The target is a response regulator receiver domain-containing protein from Belnapia.

Target sequence: MVDHEWTRDSAQPRQLRVLVAEDEALIGMAVAYELEQRGHVVTMAGDGQKALELVAQFGAFDALVTDMQMPRLRGDELARQMRARFPDMPIVVMSANHVPEATMALEALGGPITILTKPTPFGHLADELERLERERLR

Starting nanobody, numbered sequentially rather than by an antibody scheme: QVQLAESGGGLVQPGGSLRLSCSASGGVSRIREMGWYRQAPGKQRELVASILGIGNGRTNYADSVKGRFTISRDNVEKRVYLEMNNLKPEDTAVYYCNARTVFDAYWGQGTQVTVSS

Structure prediction before any mutation:
């Protein structure tokens, strides 16, 4: 029914398996909706520990979108563990406030990563994720 | 809600072929990805192959099966197939069908594949 493949005639964006770690259900659903409108496939985790469990159970995902503040495992620690396992995975971290120390630590991990301060339009989040993926591919 | 039924397992000699089938029912429109996982005795369950349920149907394969196994979908019959060629004793395992939605995952009961001379 939905034909959202008409984004570009010369190249189509790679369809990503995106893990979304977010403890607020409505925000998670809105992110998932936006990414699915872009043609990506979303798996939701309600906290960082569940995200790690899903990776262990189902194998590699193509990208991570995570909130900074989550129960059981914070988003910055999730990003650190995911980067250690997946050196090239695009990671987008959403944070409620500018936190220079956490931002510096995340950027020091290396690889494709960006930190977005809320509120951020979900379209911008999706654009950034896709930009990181394009940069990964070179 | 989503129910999965596997078939096609069995005993086969090394170098042989099998075709596994998985049918999905109940809430099928919510499925985003389907796949096959396997578990050998004493090992953890591992991905064999998966296929996206939307878009272009991008596939993913474990390195150990690339070039030998092919996953495919039949959207009309709501089935997923695993064509297994050039089977090796190391492929012996229980094979499980899996379906994932955004929030949930569903598993079949499994079908045994045994590769032995």

Every structure and outcome described here is a computational prediction, not an experimental measurement.

## Design 1: Leu52Tyr/Val102Ser

The binder's Leu52, in CDR2, rests against target Gln15, Arg17 and Val41, while Val102, in CDR3, touches target Met44 and shares a backbone hydrogen bond with it. If tested, Leu52Tyr/Val102Ser should come out far behind the starting sequence, which remains the baseline. No reliable binding arrangement is found. Adding hydroxyl groups at two nonpolar contacts may be costly, but neither change can be blamed individually.

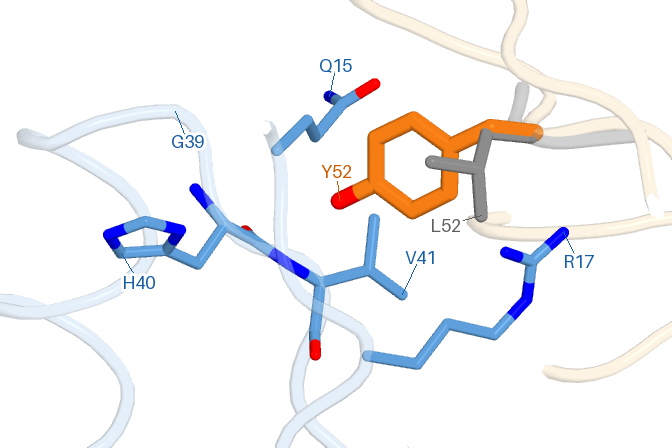
Leu52Tyr overlaid on the earlier pose near target Gln15, Arg17 and Val41, with the old side chain gray, the new one orange and target residues blue. Dashes in these pictures mark polar contacts in a single prediction; a bond that most other predictions lack is treated as absent in the text.

## Design 2: Leu52Phe/Ile54Thr

Leu52 changes again, together with its CDR2 neighbor Ile54, which touches target Val41 and hydrogen-bonds through its backbone to target Gln15. The pair appears beneficial to predicted binding and becomes the baseline. In a shifted pose, Phe52 keeps leucine's contacts and adds target Leu16, while Thr54 retains the hydrogen bond but leaves Val41. The binder's Arg58 also moves away from the like-charged target Arg17. Broader packing and reduced repulsion may both help, although the credit cannot be divided between the changes.

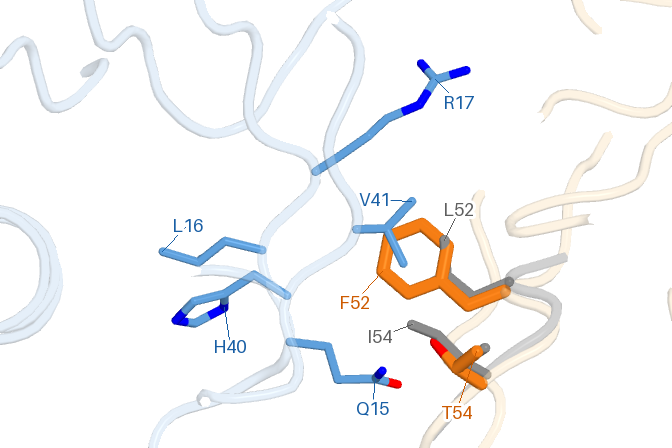
Leu52Phe/Ile54Thr beside target Gln15, Leu16, Arg17 and Val41.

## Design 3: Arg58Trp

In CDR2, Arg58 forms a salt bridge with target Asp62 and hydrogen-bonds with target Gln15, while lying near the positive target Arg14. Swap in tryptophan and the nanobody ends up a much weaker binder in the model, so arginine stays. The variant has no dependable pose. A bulky, neutral ring cannot form the salt bridge and probably fits this polar site poorly.

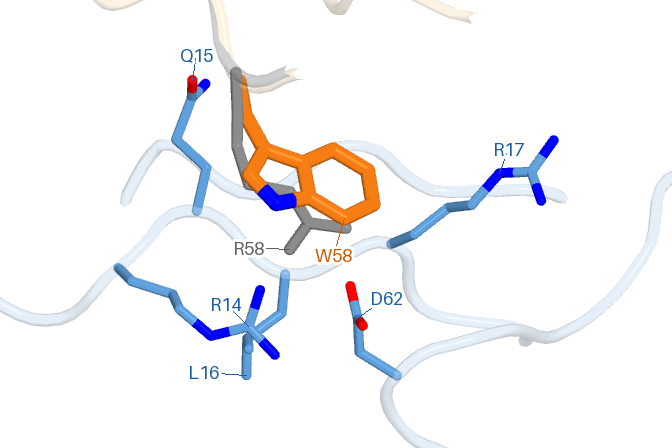
Arg58Trp overlaid on the earlier pose near target Arg14, Gln15 and Asp62.

## Design 4: Val102Gln

Val102 lies along a target strand, meeting Met44 through both packing and a backbone hydrogen bond. The Val102Gln variant's predicted affinity is far lower than the baseline's, and valine is kept. Glutamine preserves both interactions and adds a hydrogen bond to target Glu36, while the binder's Arg100 trades its bond to target Thr43 for one to the backbone of target Ala60. However, the binder's Arg32 and Phe103 lose their packing against target Glu36 and Met29, respectively. The longer, polar side chain seems to disturb more than it contributes.

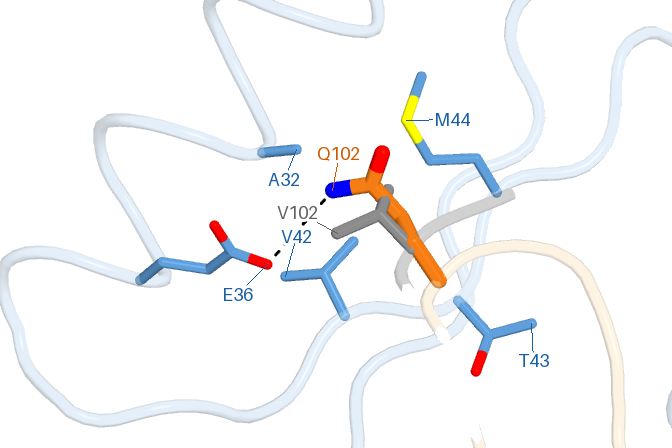
Val102Gln among target Ala32, Glu36, Thr43 and Met44.

## Design 5: Arg100Met

Arg100, in CDR3, leans on target Phe58 and hydrogen-bonds to target Thr43, but sits close to the positive target Arg17. Predicted binding after Arg100Met is improved, and the change enters the baseline. Methionine keeps the Phe58 contact without the hydrogen bond, and the pose shifts, bringing the binder's Arg73 against target Trp6. Relief of charge repulsion plausibly outweighs the lost bond, with a flexible, nonpolar chain still suiting the aromatic ring.

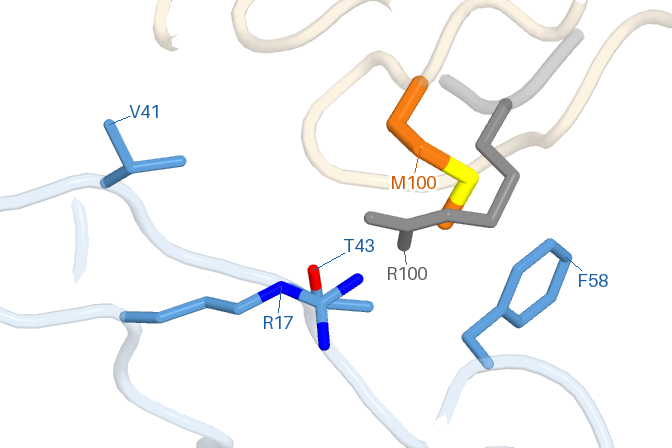
Arg100Met near target Arg17, Thr43 and Phe58.

## Design 6: Ser29Asp

The binder's Ser29, in CDR1, has no persistent contact with the target. If tested, Ser29Asp should come out about level with the baseline, which retains serine. Aspartate finds no stable partner either, so its negative charge probably remains in solvent.

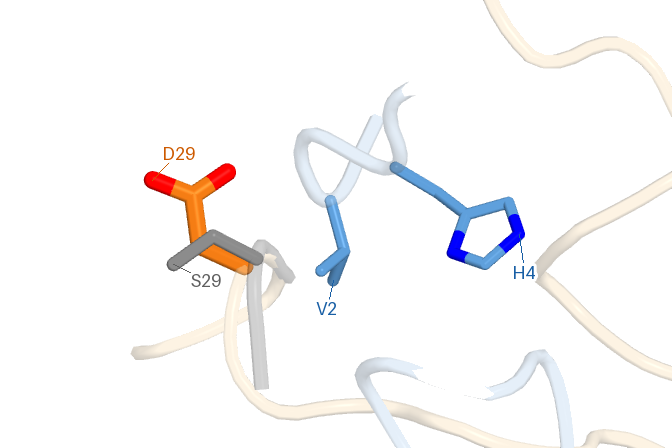
Ser29Asp shown with target Val2 and His4.

## Design 7: Ser29Arg

The same unengaged serine now becomes a long, positive residue. Ser29Arg appears inconsequential for predicted binding and is not adopted. Arginine makes no lasting contact, and the binder's Arg73 parts from target Trp6 without evident cost. Tolerance of either charge suggests that position 29 lies outside the working interface.

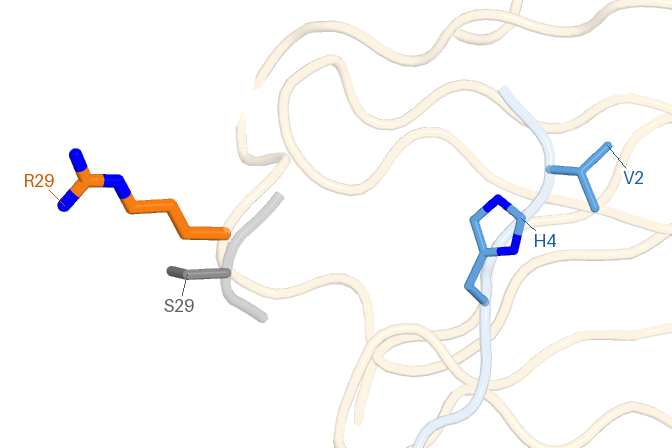
Ser29Arg shown with target Val2 and His4.

## Design 8: Gly53Met

Gly53, in CDR2, only grazes target Glu5 and Trp6. With methionine swapped in, the nanobody is predicted to be a stronger binder, and this variant becomes the baseline. Met53 itself has no consistent target contact. The pose shifts, the binder's Glu33 gains packing against target Arg17, and its Arg73 leaves target Trp6. Replacing a flexible glycine may restrain the loop, but the contacts do not clearly explain the gain.

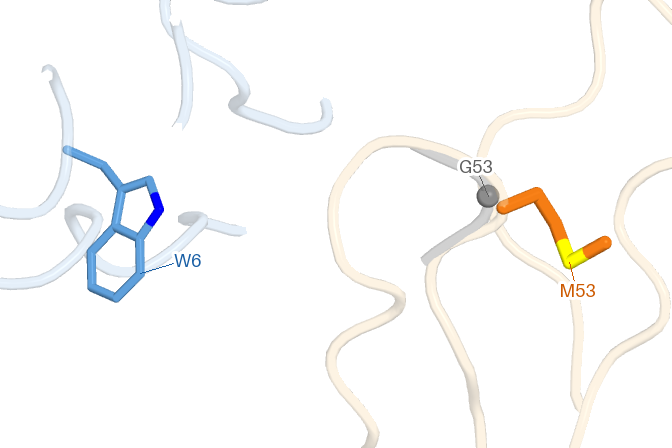
Gly53Met shown with target Trp6.

## Design 9: Phe52Ile/Phe103Met

The binder's Phe52 covers target Gln15, Leu16, Arg17 and Val41, while Phe103, in CDR3, sits against target Met29 and Met44. The double variant's computed affinity is far lower than the baseline's, so both rings are retained. Met103 keeps both methionine contacts, but Ile52 no longer reaches Leu16. Target Arg17 gains a hydrogen bond from the binder's Ser50, yet is again close to the binder's positive Arg58. Poorer packing and renewed repulsion are plausible causes, though this design cannot separate the two changes.

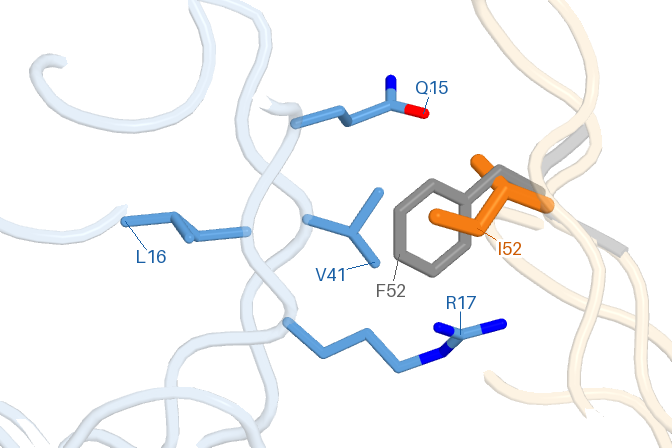
Phe52Ile beside target Gln15, Leu16, Arg17 and Val41.

## Design 10: Arg58Lys

The binder's Arg58 pairs with target Asp62 and donates a hydrogen bond to the backbone of target Gln15, with target Arg14 nearby. Predicted binding after Arg58Lys is reduced, leaving the baseline unchanged. Lysine reproduces all these contacts, so they do not account for the loss. Arginine's broad, planar guanidinium group may engage both partners with better geometry than a single amino group.

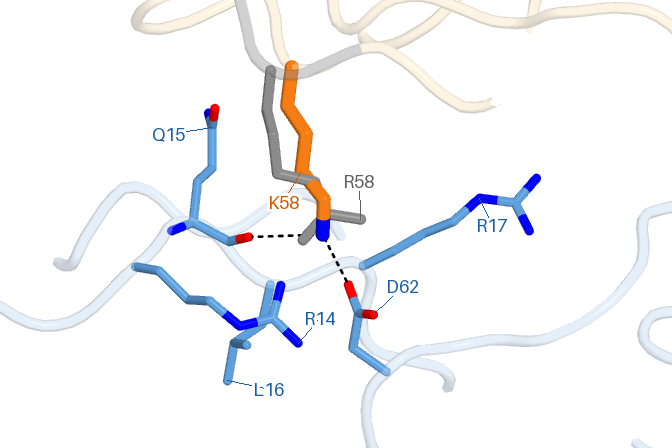
Arg58Lys among target Arg14, Gln15 and Asp62.

## Design 11: Phe52Asp

The ring of the binder's Phe52 spans target Gln15, Leu16, Arg17 and Val41. If tested, Phe52Asp should fall far behind the baseline, and it is set aside. The model cannot place this variant with confidence. Although aspartate might seem a natural partner for Arg17, the site apparently needs a broad nonpolar surface more than a complementary charge.

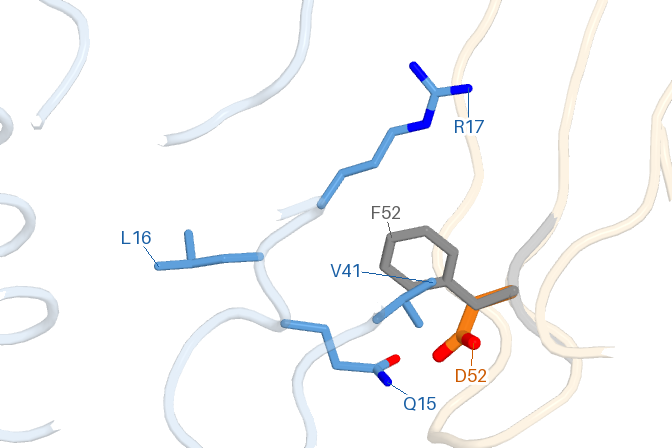
Phe52Asp overlaid on the earlier pose near target Gln15, Leu16, Arg17 and Val41.

## Design 12: Phe52Ile

Isoleucine now replaces Phe52 on the same target patch, with the binder's Phe103 left intact. Phe52Ile appears strongly detrimental to predicted binding and is not carried forward. As in design 9, contact with target Leu16 disappears and the binder's Arg58 approaches target Arg17. This change alone is therefore enough for a large loss, probably because a short, branched chain covers less than the ring. The effect of Phe103Met remains unresolved.

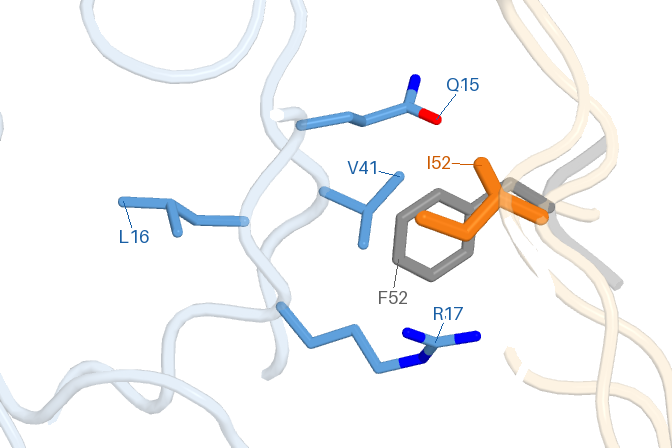
Phe52Ile, as a single change, beside target Gln15, Leu16, Arg17 and Val41.

## Design 13: Arg58Gly

This change removes the side chain linking the binder's position 58 to target Asp62 and Gln15. With glycine swapped in, the nanobody is predicted to bind more weakly, and the baseline stands. Gly58 merely brushes Gln15, and the binder's Phe52 loses contact with target Leu16. Arginine may thus support neighboring packing as well as supplying its own polar bonds.

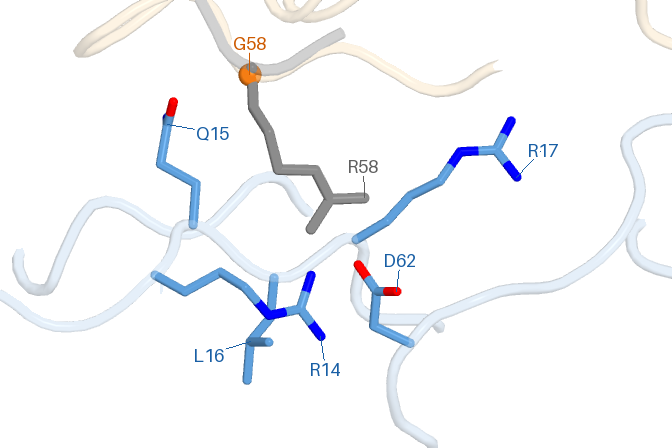
Arg58Gly near target Arg14, Gln15, Leu16 and Asp62.

## Design 14: Arg58Met

Methionine offers a long, uncharged substitute for the binder's Arg58, the partner of target Asp62 and Gln15. The variant's modelled affinity is far lower than the baseline's, so arginine again remains. No credible pose emerges. Since methionine and tryptophan both fare worse than glycine, hydrophobic bulk among these polar groups seems more damaging than an empty space.

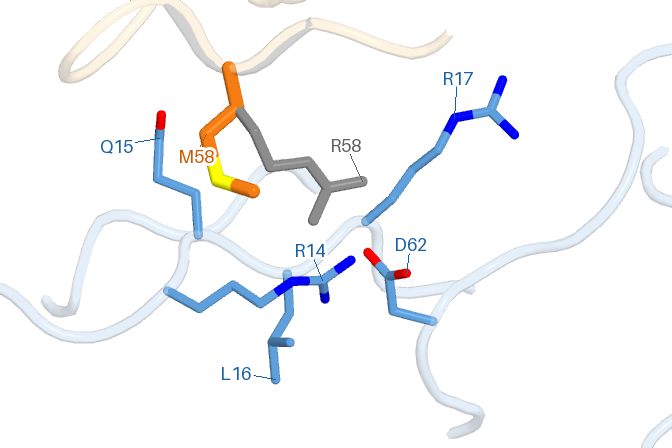
Arg58Met overlaid on the earlier pose near target Arg14, Gln15 and Asp62.

## Design 15: Phe52Met

A flexible, nonpolar chain replaces the binder's Phe52 where it meets target Gln15, Leu16, Arg17 and Val41. Predicted binding after Phe52Met is sharply reduced, and phenylalanine is kept. The variant yields no trustworthy complex. Taken with isoleucine, this suggests that hydrophobicity alone is insufficient and that the ring's flat, rigid shape matters.

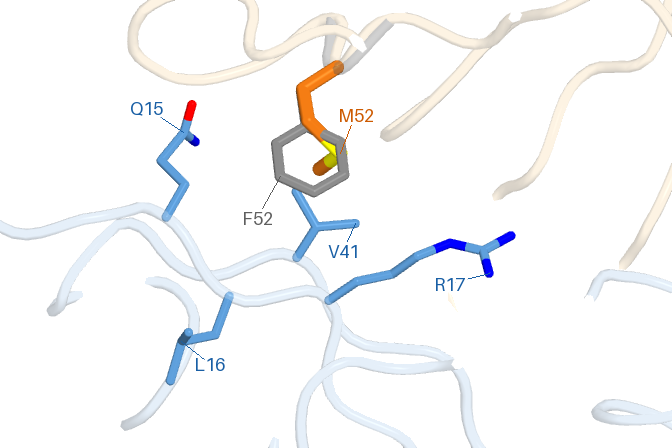
Phe52Met overlaid on the earlier pose near target Gln15, Leu16, Arg17 and Val41.

## What the predictions favor

The best design carries Leu52Phe/Gly53Met/Ile54Thr/Arg100Met. It has a confidently modelled interface and is predicted to bind far better than the starting nanobody.

Final sequence: QVQLAESGGGLVQPGGSLRLSCSASGGVSRIREMGWYRQAPGKQRELVASIFMTGNGRTNYADSVKGRFTISRDNVEKRVYLEMNNLKPEDTAVYYCNAMTVFDAYWGQGTQVTVSS

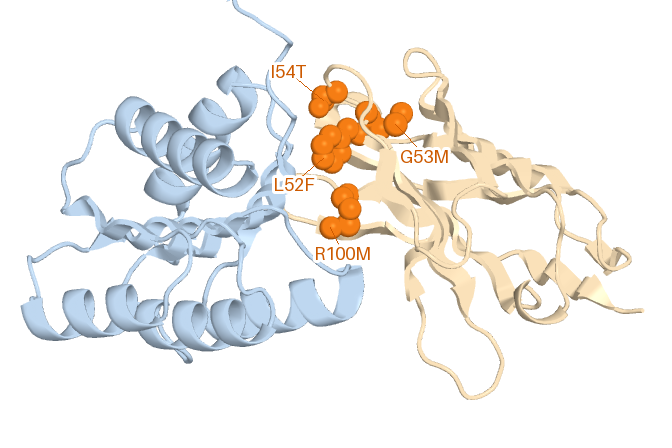
The whole final complex, with the target pale blue, the binder pale orange and side chains that differ from the start as orange spheres.

In CDR2, the predictions favor phenylalanine at position 52, spread across target Gln15, Leu16, Arg17 and Val41, and arginine at 58, joining target Asp62 and the Gln15 backbone. The binder's Thr54 and Asn56 add backbone hydrogen bonds to Gln15, while methionine is preferred to glycine at 53, apparently for indirect reasons.

In CDR3, the favored side chains are nonpolar. Compact Val102 lies against target Met44, Phe103 meets target Met29 and Met44, and Met100 joins the binder's Ala105 and framework residues Tyr37 and Trp107 around target Phe58. In CDR1, Arg32 and Glu33 form salt bridges with target Glu36 and Arg17, respectively, although neither was varied. Position 29 tolerates either charge.

The predictions argue against placing additional positive charge near target Arg17, exchanging the binder's ring at 52 for an aliphatic or acidic chain, putting hydrophobic bulk at its position 58, or introducing a long polar residue at 102, even one that adds a hydrogen bond.